# Reading the edits to a minibinder against tRNA (guanine-N(7)-)-methyltransferase

The target is tRNA (guanine-N(7)-)-methyltransferase from Aeromonadales: MTEVIKDSNENPEKNNQSEHHRIKSFVVRAGRMTEGQIRAIEELGPKYMVDVEDLKPLDLKAIFGREAPLVVEIGFGMGVSFVQMAKDAPECNFLGIEVHPPGVGSALKLIEENQLTNVKVIKFDAFEVLSKCLAPESVEVLQIFFPDPWPKKRHIKRRLINDDFVKLVKPLFKHGGQFRMATDWENYAEQMLDVMTRAEGFSNTSPDGTYIPRPDWRPLTKFELRGQRLGHGVWDLVFKRD

The starting binder is: MSEEEEKEKRKEKKELLEEKYQTKRRLRAYERAWKDADPDDLNDPDNPLPSKKYQRELEELLEDIIRQLKEL

Backbone model:
């Protein structure tokens, strides 16, 4: 699950204008990386990472070396499922966006180990990348699996998937493209379903207008399997961009 | 150790690291929910506090994952 972290009060704030820019995005505090993860970023970063600090539109054909359907995943975590999905679909280009440095390092190692040529990684705020770096109608699939649930009522506006987010990403989808979501937090699943059902220009792919069973293309992880054995639910949603 | 055994150990390590990441992330969400709880939260049926039982299960899982990683 991608964690988009709001800026903390660890740094002294001078004025409220800085806070306005940070309200719409999250800043992830740097986590401690293993030596292997640090080395992966240094050695493999030039091969697989895309620099977006200038926040200009990406030249996807130049970046991937081909034109192919684009799959974007936000918050791929340690990259195990993300890289496996890319390995299983070599005909697609996969762009992963993750702010967690250990996760980025882990994913780079996995990409290199599998010798994949269809995967690129961005270590940056996802909202900024979606807003400024992707062209309209360029995305075949957007994937957001297990986003932070922010379980308390007063924190719900911190959730990544809400009406404003869907308005932001809607123009990025190709017609017929898919928005794929999963969560293990029931009231967030209810919010995802409500938001997407009300969203103009999206149609639920579920036959009964709710959730789908775990799809074959989303790998079952050890963590999810353990949750199943303990009786914890997972809700998958797939909406099609009309 | 054979190439196949080394490959299986590397696969096991990657799965444990993923499980560790997911477990820690849930624990942070649970801890944040309880840290921010007040008396009104305890009686709110629409937004119940997350299960302390599952939180303990995740803590025990994390300890076990860390132990397994040290053994690899």
């Amino acid at each position: 699950m991608t964690e988009v972290i709001k800026d903390s009060n660890e740094n002294p704030e001078k004025n409220n204008q800085s806070e306005h820019h940070r309200i719409k995005s999250f800043v992830v505090r740097a986590g401690r990386m293993t030596e292997g993860q640090i080395r992966a970023i240094e050695e493999l970063g030039p091969k697989y990472m895309v620099d977006v600090e200038d926040l200009k539109p990406l030249d996807l054909k130049a970046i991937f070396g081909r034109e192919a359907p684009l799959v974007v995943e936000i918050g791929f975590g340690m990259g195990v499922s993300f890289v496996q999905m890319a390995k299983d679909a070599p005909e697609c280009n996969f762009l992963g966006i993750e702010v967690h440095p250990p996760g980025v390092g882990s994913a780079l190692k996995l990409i290199e180990e599998n010798q994949l040529t269809n995967v690129k990684v961005i270590k940056f705020d996802a909202f900024e990348v979606l807003s400024k770096c992707l062209a309209p109608e360029s995305v075949e699939v957007l994937q957001i699996f297990f986003p932070d649930p922010w379980p308390k009522k007063r924190h719900i506006k911190r959730r990544l998937i809400n009406d404003d987010f869907v308005k932001l990403v809607k123009p990025l989808f190709k017609h017929g493209g898919q928005f794929r979501m999963a969560t293990d937090w029931e009231n967030y699943a209810e919010q995802m379903l409500d938001v997407m059902t009300r969203a103009e220009g999206f149609s639920n792919t579920s036959p009964d207008g709710t959730y789908i069973p775990r799809p074959d293309w989303r790998p079952l992880t050890k963590f999810e399997l353990r949750g199943q054995r303990l009786g914890h639910g997972v809700w998958d949603l797939v909406f099609k961009r009309d | 150790m054979s190439e196949e055994e080394e490959k299986e150990k590397r696969k096991e390590k990657k799965e444990l690291l993923e499980e560790k990441y997911q477990t820690k992330r849930r624990l942070r969400a649970y801890e944040r929910a309880w840290k921010d709880a007040d008396p009104d939260d305890l009686n709110d049926p629409d937004n119940p506090l997350p299960s302390k039982k599952y939180q303990r299960e995740l803590e025990e899982l994390l300890e076990d994952i860390i132990r397994q990683l040290k053994e690899l």

Every structure and binding outcome here is a computed prediction, and none has been measured.

## Step 1: Tyr54Phe

Q: Would Tyr54Phe help or hurt the predicted interaction with the target?

A: Hurt, so the starting design remains our reference, the best design so far. Either ring at this helix 3 position rests against the target's His232, but with phenylalanine the binder shifts. The missing hydroxyl may help to position the helix, although no lost hydrogen bond shows how.

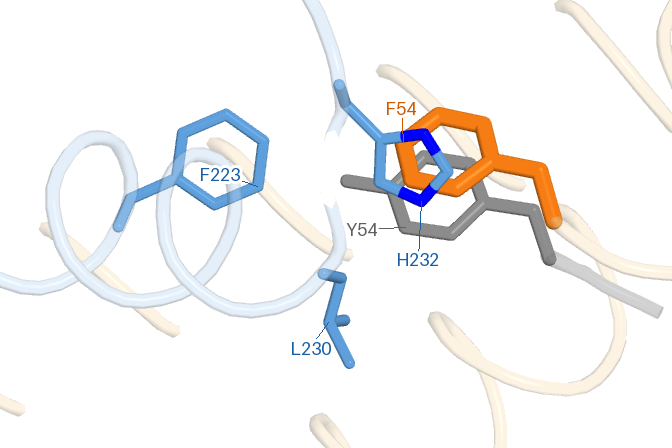
Tyr54Phe is shown with the old side chain in gray, the new one in orange, and target residues Phe223, Leu230 and His232 in blue. Only one of the repeated predictions is pictured each time, with dashes for its possible hydrogen bonds; the text counts only contacts that most of the models share.

## Step 2: Asp36Glu

Q: Is the Asp36Glu variant predicted to bind worse than the reference?

A: No, it is about equivalent, and Asp36 stays. On helix 1, the aspartate hydrogen-bonds to the target's His155 and, through its backbone, to Arg154. The longer glutamate engages the target's Lys152 instead, apparently an even trade.

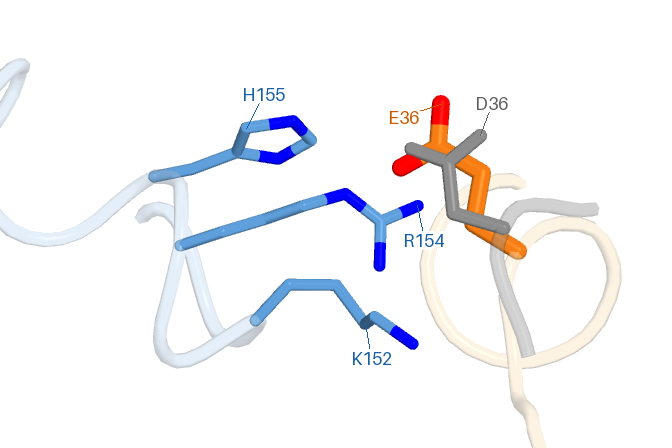
Asp36Glu is shown with target residues Lys152, Arg154 and His155.

## Step 3: Lys14Phe

Q: So if I introduce Lys14Phe, does predicted binding go down?

A: No, it goes up sharply, and this variant becomes the reference. Lys14, on helix 1, lies against the target's Leu110 and forms a salt bridge with Glu113. Phenylalanine gives up the bridge and covers both Leu110 and Lys109. A nonpolar ring probably suits this target helix, where leucine and the hydrocarbon stem of lysine offer a greasy surface.

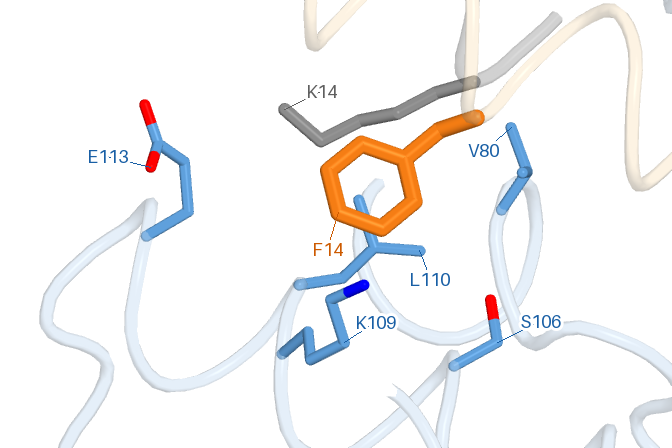
Lys14Phe is shown with target residues including Lys109, Leu110 and Glu113.

## Step 4: Gln22Phe

Q: Suppose I drop Gln22Phe from the panel. Am I missing a better binder?

A: No, drop it; predicted binding declines steeply. Gln22, on helix 1, touches the target's Phe223, and the new ring reaches Phe146 as well. But the binder's Glu18 changes backbone partners, and its Arg25 loses a salt bridge to the target's Asp148. The disturbance to neighbors may outweigh the added packing.

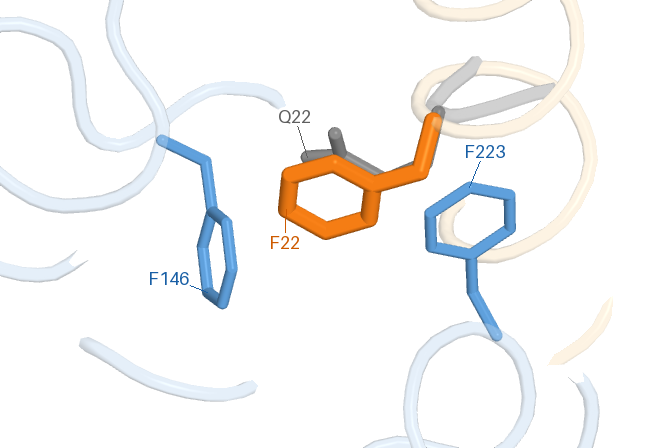
Gln22Phe is shown with target residues Phe146 and Phe223.

## Step 5: Asp44Glu

Q: True or false: with Asp44Glu, the binder is no longer predicted to match the reference.

A: False; it does about as well, and the reference stands. Either acid at this loop position pairs with the target's Lys153, so the loop seems able to absorb the extra length.

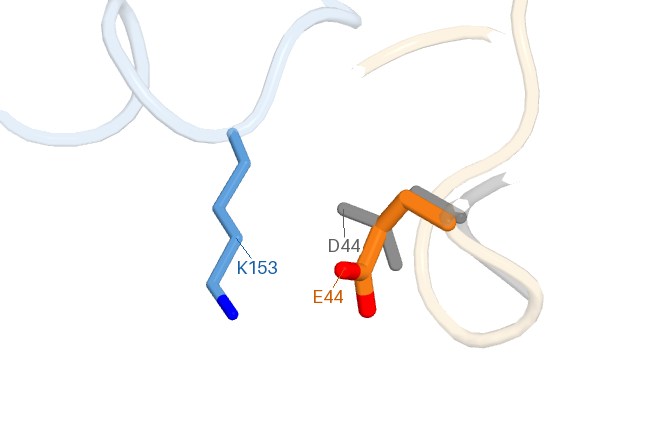
Asp44Glu is shown with the target's Lys153.

## Step 6: Leu27Val

Q: May I ask, after Leu27Val, does predicted binding go down?

A: No, it stays level, and Leu27 is retained. This helix 1 leucine only grazes the target's Val4, and the shorter valine finds no lasting partner. There is presumably little here to lose.

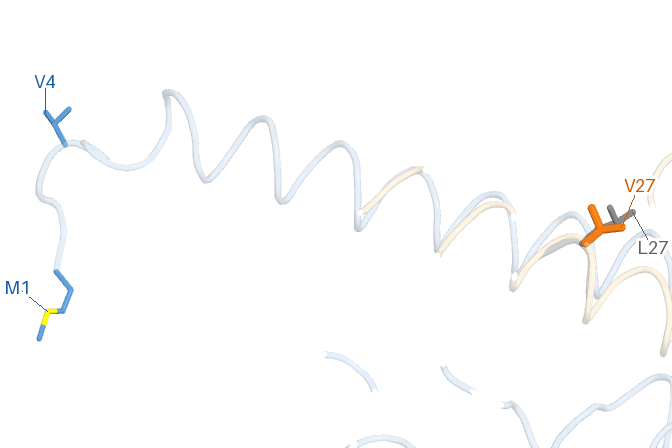
Leu27Val is shown with target residues Met1 and Val4.

## Step 7: Arg25Pro

Q: Would Arg25Pro help or hurt the modelled interaction?

A: Hurt, and badly, so Arg25 stays. The arginine hydrogen-bonds to the backbone of the target's Phe146 and pairs with Asp148. Proline does neither, and the binder shifts, breaking the salt bridge between its Arg10 and the target's Glu113. Proline also lacks the amide hydrogen that a helix relies on, so distortion of helix 1 may add to the cost.

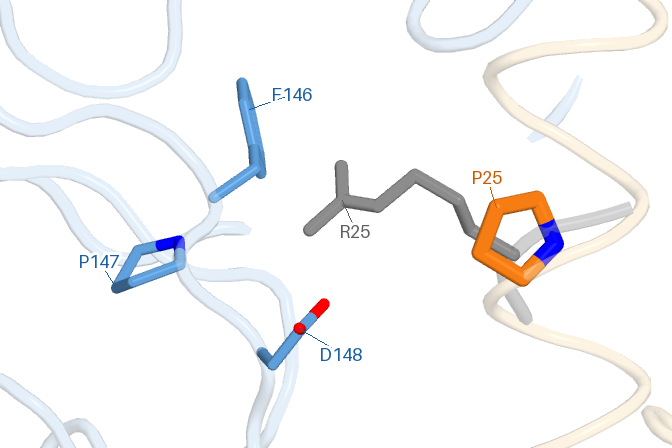
Arg25Pro is shown with target residues Phe146, Pro147 and Asp148.

## Step 8: Glu18Tyr, Arg26Tyr and Asp41Glu

Q: Is the variant with Glu18Tyr, Arg26Tyr and Asp41Glu predicted to bind worse than the reference?

A: Yes, far worse, and none of the edits is kept. In the reference, Glu18 on helix 1 hydrogen-bonds to the backbone of the target's Met78, Arg26 pairs with the target's Asp184, and Asp41 on helix 2 pairs with the target's Lys152 and Arg154. The variant cannot be placed reliably on the target, so we can neither read its contacts nor blame a single edit.

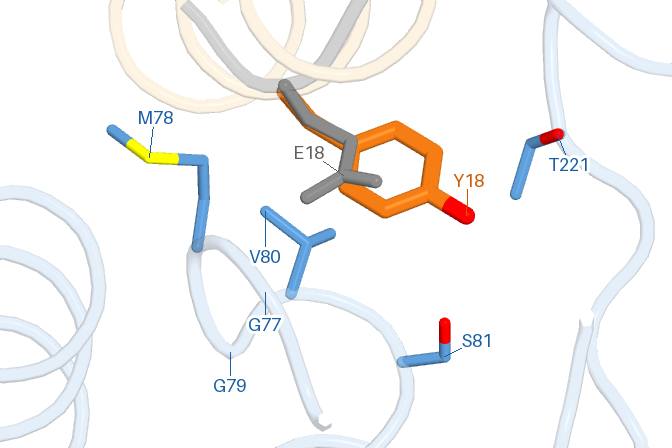
Glu18Tyr is shown with target residues including Met78, Val80 and Ser81.

## Step 9: Gln22Trp

Q: So if I introduce Gln22Trp, does computed binding drop?

A: No, it holds steady, and Gln22 remains. Like phenylalanine, tryptophan adds the target's Phe146 to the existing Phe223 contact, so bulk alone cannot explain step 4. This time the binder's Arg25 loses its hydrogen bond to the target backbone but keeps its salt bridge to Asp148, which may account for the difference.

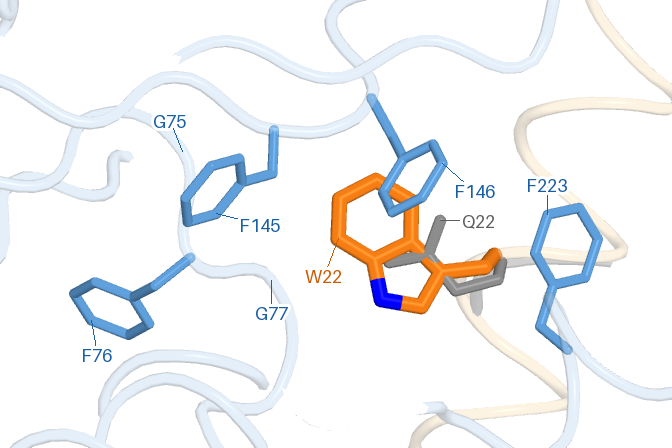
Gln22Trp is shown with target residues including Phe146 and Phe223.

## Step 10: Glu19Val

Q: Would leaving Glu19Val off the panel mean missing a better binder?

A: No, it is predicted to bind about the same, so the reference is unchanged. Valine preserves this helix 1 contact with the target's Phe223 but forfeits the salt bridge to Arg226. That bridge may be worth little, or a new hydrogen bond from the binder's Glu57 to the target's His232 may compensate.

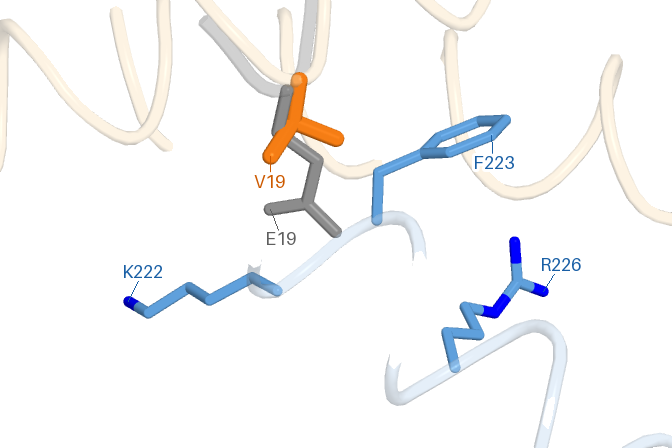
Glu19Val is shown with target residues Lys222, Phe223 and Arg226.

## Step 11: Glu18Ser, Ala33Ile and Glu57Val

Q: True or false: with Glu18Ser, Ala33Ile and Glu57Val, predicted binding falls short of the reference.

A: True, by a wide margin, and all three are set aside. Ser18 still touches the target's Met78 and Val80 but lacks glutamate's hydrogen bond to the Met78 backbone. On helix 1, Ala33 leans on the target's Lys152, whereas the bulkier Ile33 meets Pro151 and Trp185 and bonds to Lys152 through its backbone. On helix 3, Val57 keeps the contact with the target's Leu230. The lost bond and crowding at position 33 are both plausible causes, which this step cannot separate.

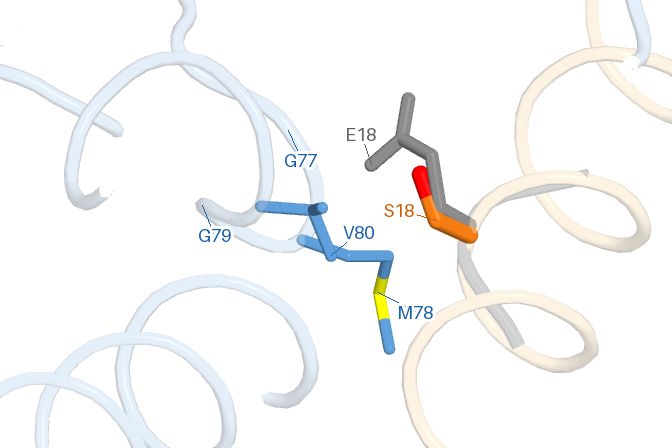
Glu18Ser is shown with target residues Gly77, Met78, Gly79 and Val80.

## Step 12: Arg26Tyr

Q: May I ask whether predicted binding goes down after Arg26Tyr alone?

A: Yes, it goes down, and Arg26 stays. Tyrosine still lies against the target's Phe223, but the salt bridge to Asp184 gives way to a hydrogen bond and packing. A neutral hydroxyl is probably a poorer partner for that carboxylate than a positive charge. The drop is smaller than in step 8, suggesting that the other edits there add to the harm.

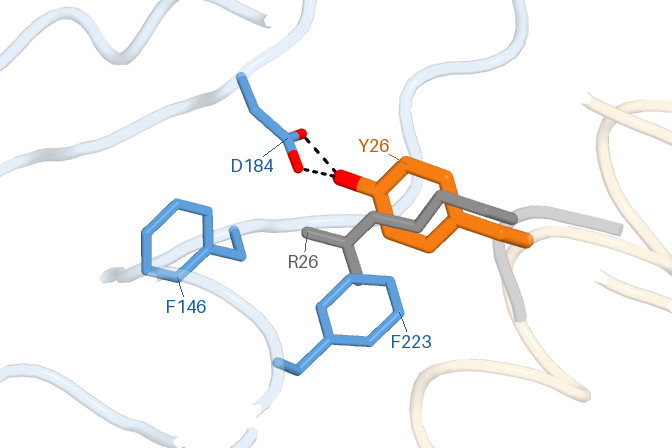
Arg26Tyr is shown with target residues Phe146, Asp184 and Phe223.

## Step 13: Arg28Lys

Q: Would Arg28Lys help or hurt the predicted interaction?

A: Neither, really, and the reference stands. Neither side chain at this helix 1 position holds on to the target, and the charge is conserved, so the interface likely feels little difference.

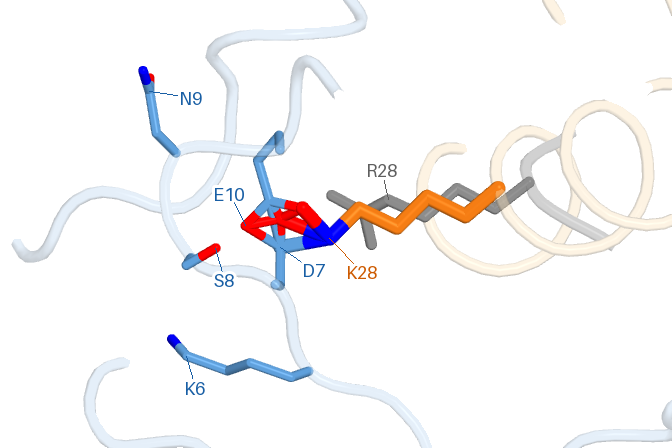
Arg28Lys is shown with target residues Lys6 through Glu10.

## Step 14: Leu61Ala

Q: Is the Leu61Ala variant expected to bind worse than the reference?

A: No, it is better, and it becomes the reference. Like leucine, alanine on helix 3 touches the target's Arg226. The gains appear on helix 1, where Glu12 and Leu16 now engage the target's Lys222, and Thr23 meets its Phe223. The smaller side chain may let the binder settle more closely against this target helix.

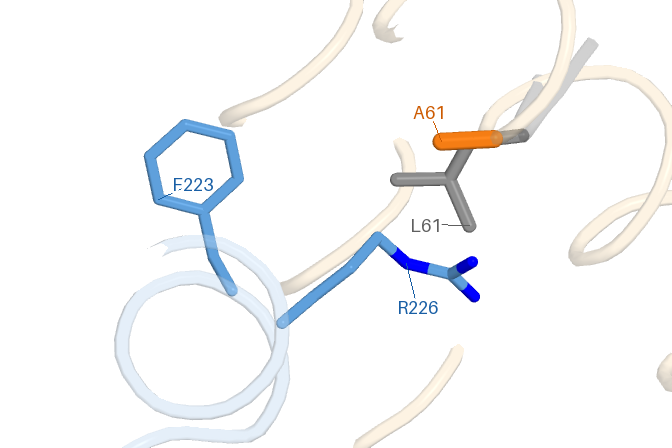
Leu61Ala is shown with target residues Phe223 and Arg226.

## Step 15: Leu17Val, Thr23Trp and Glu59Tyr

Q: So if I introduce Leu17Val, Thr23Trp and Glu59Tyr together, does predicted binding go down?

A: No, it goes up, and all three enter the reference. On helix 1, Val17 sits against the target's Met78, which leucine only brushes. Where Thr23 meets just the target's Phe223, Trp23 also spreads over Arg226, Gly227, Leu230 and His232. Position 59 on helix 3 has no regular target partner before or after. The broad indole ring is an appealing explanation, but the credit belongs to the set.

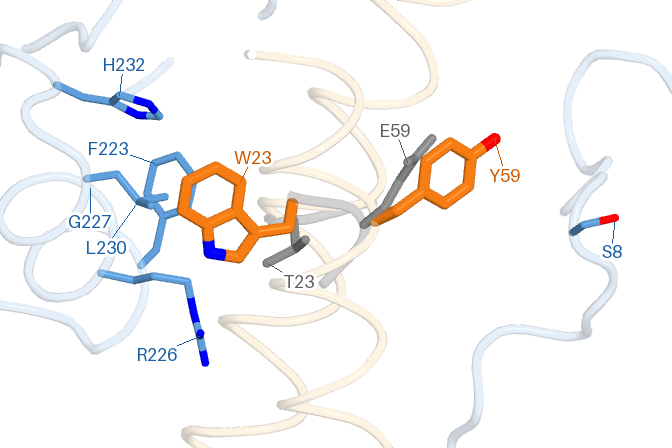
Thr23Trp and Glu59Tyr are shown with target residues including Phe223, Arg226, Leu230 and His232.

## Step 16: Lys24Phe

Q: If I drop Lys24Phe from the panel, do I miss a better binder?

A: No, predicted binding is about the same, and Lys24 stays. This helix 1 lysine skims the target's Ile5, while phenylalanine meets the target's Phe26, Val27 and Ala30. The contacts do not explain why the added packing brings no gain.

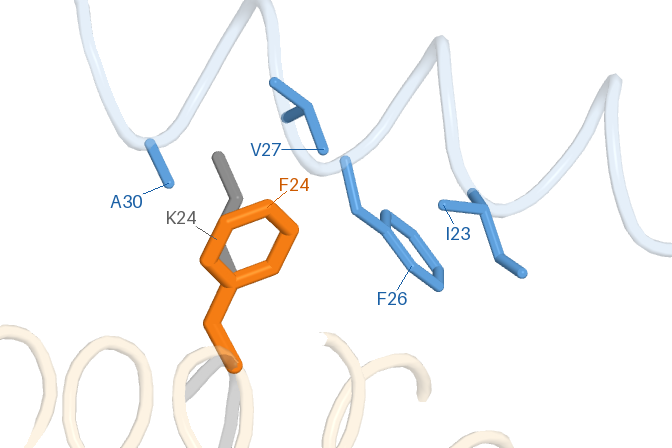
Lys24Phe is shown with target residues Ile23, Phe26, Val27 and Ala30, with the old binder superimposed on the new pose.

## Step 17: Tyr54Asn

Q: True or false: with Tyr54Asn, the design is no longer expected to bind as well as the reference.

A: True, it does less well, so Tyr54 stays. Tyrosine now rests on the target's Trp185 and His232, and the short, polar asparagine holds neither. Taken with step 1, this suggests that both the ring and its hydroxyl matter.

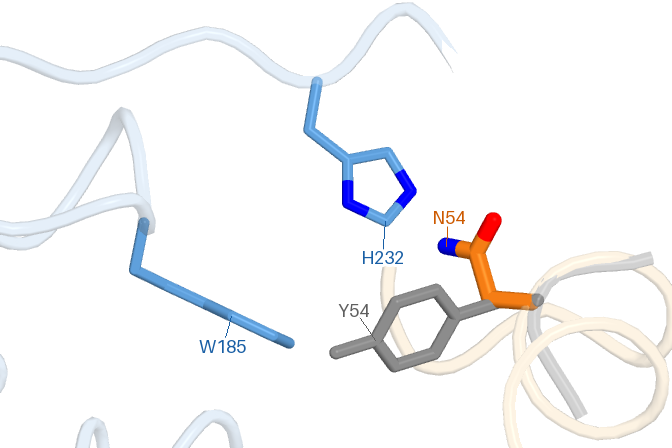
Tyr54Asn is shown with target residues Trp185 and His232.

## Step 18: Trp23Thr, Asp41Glu and Asp64Glu

Q: May I ask, after Trp23Thr, Asp41Glu and Asp64Glu, is predicted binding lower?

A: No, it stays level, and the reference is kept. Thr23 retains only the target's Phe223, Glu41 preserves the salt bridge to the target's Lys152, and Glu64 on helix 3 loses aspartate's pairing with the target's Arg226. The binder also shifts, bringing its Ala29 and Tyr30 against the target's Trp185. That may offset the losses, and it cautions us against treating Trp23 as essential.

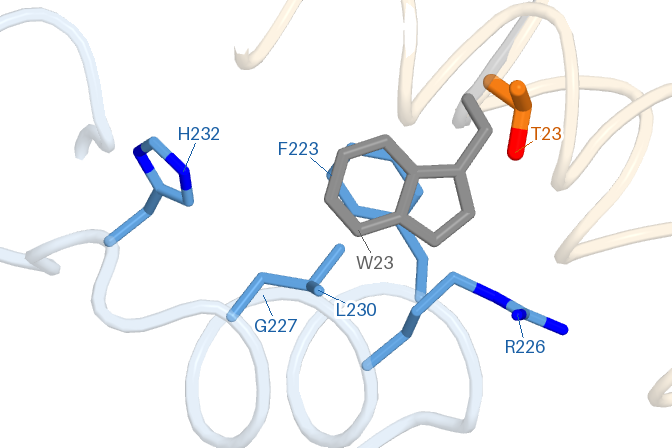
Trp23Thr is shown with target residues Phe223, Arg226, Gly227, Leu230 and His232.

## What this target wants from a binder

The best design overall comes from step 15 and is predicted to bind far better than the start. It carries Lys14Phe, Leu17Val, Thr23Trp, Glu59Tyr and Leu61Ala.

Its sequence is: MSEEEEKEKRKEKFELVEEKYQWKRRLRAYERAWKDADPDDLNDPDNPLPSKKYQRELYEALEDIIRQLKEL

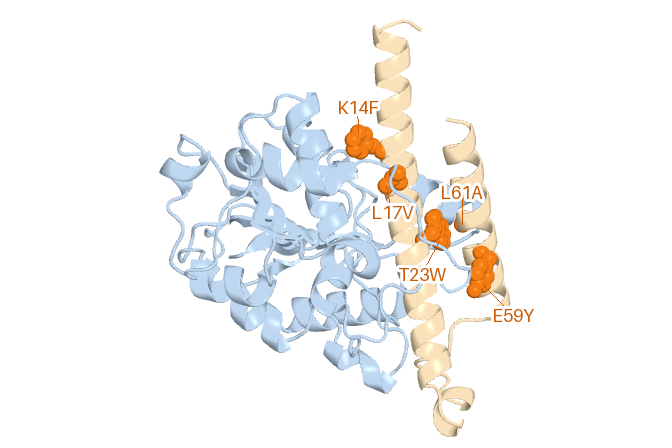
The whole final complex is shown with the target in pale blue, the binder in pale orange, and side chains that differ from the start as orange spheres.

The predictions favor an interface carried mainly by binder helix 1. They favor phenylalanine at position 14, against the target's Lys109 and Leu110, and arginines at 25 and 26, facing the target's Asp148 and Asp184. Glutamate at 18, which bonds to the target backbone, looks worth keeping, though it is only ever changed alongside other residues.

On helix 3, they favor tyrosine at 54, beside the target's Trp185 and His232, and a small alanine at 61, against its Arg226. The binder's Val17, Trp23 and Tyr59 help as a group, while positions 19, 24, 27, 28, 36 and 44 tolerate the edits tried.

The predictions argue against proline at 25, tyrosine at 26, phenylalanine or asparagine at 54, and phenylalanine at 22, even though tryptophan is tolerated there. Extra nonpolar contact does not by itself improve predicted binding, and it seems a poor bargain when it costs a central arginine its salt bridge.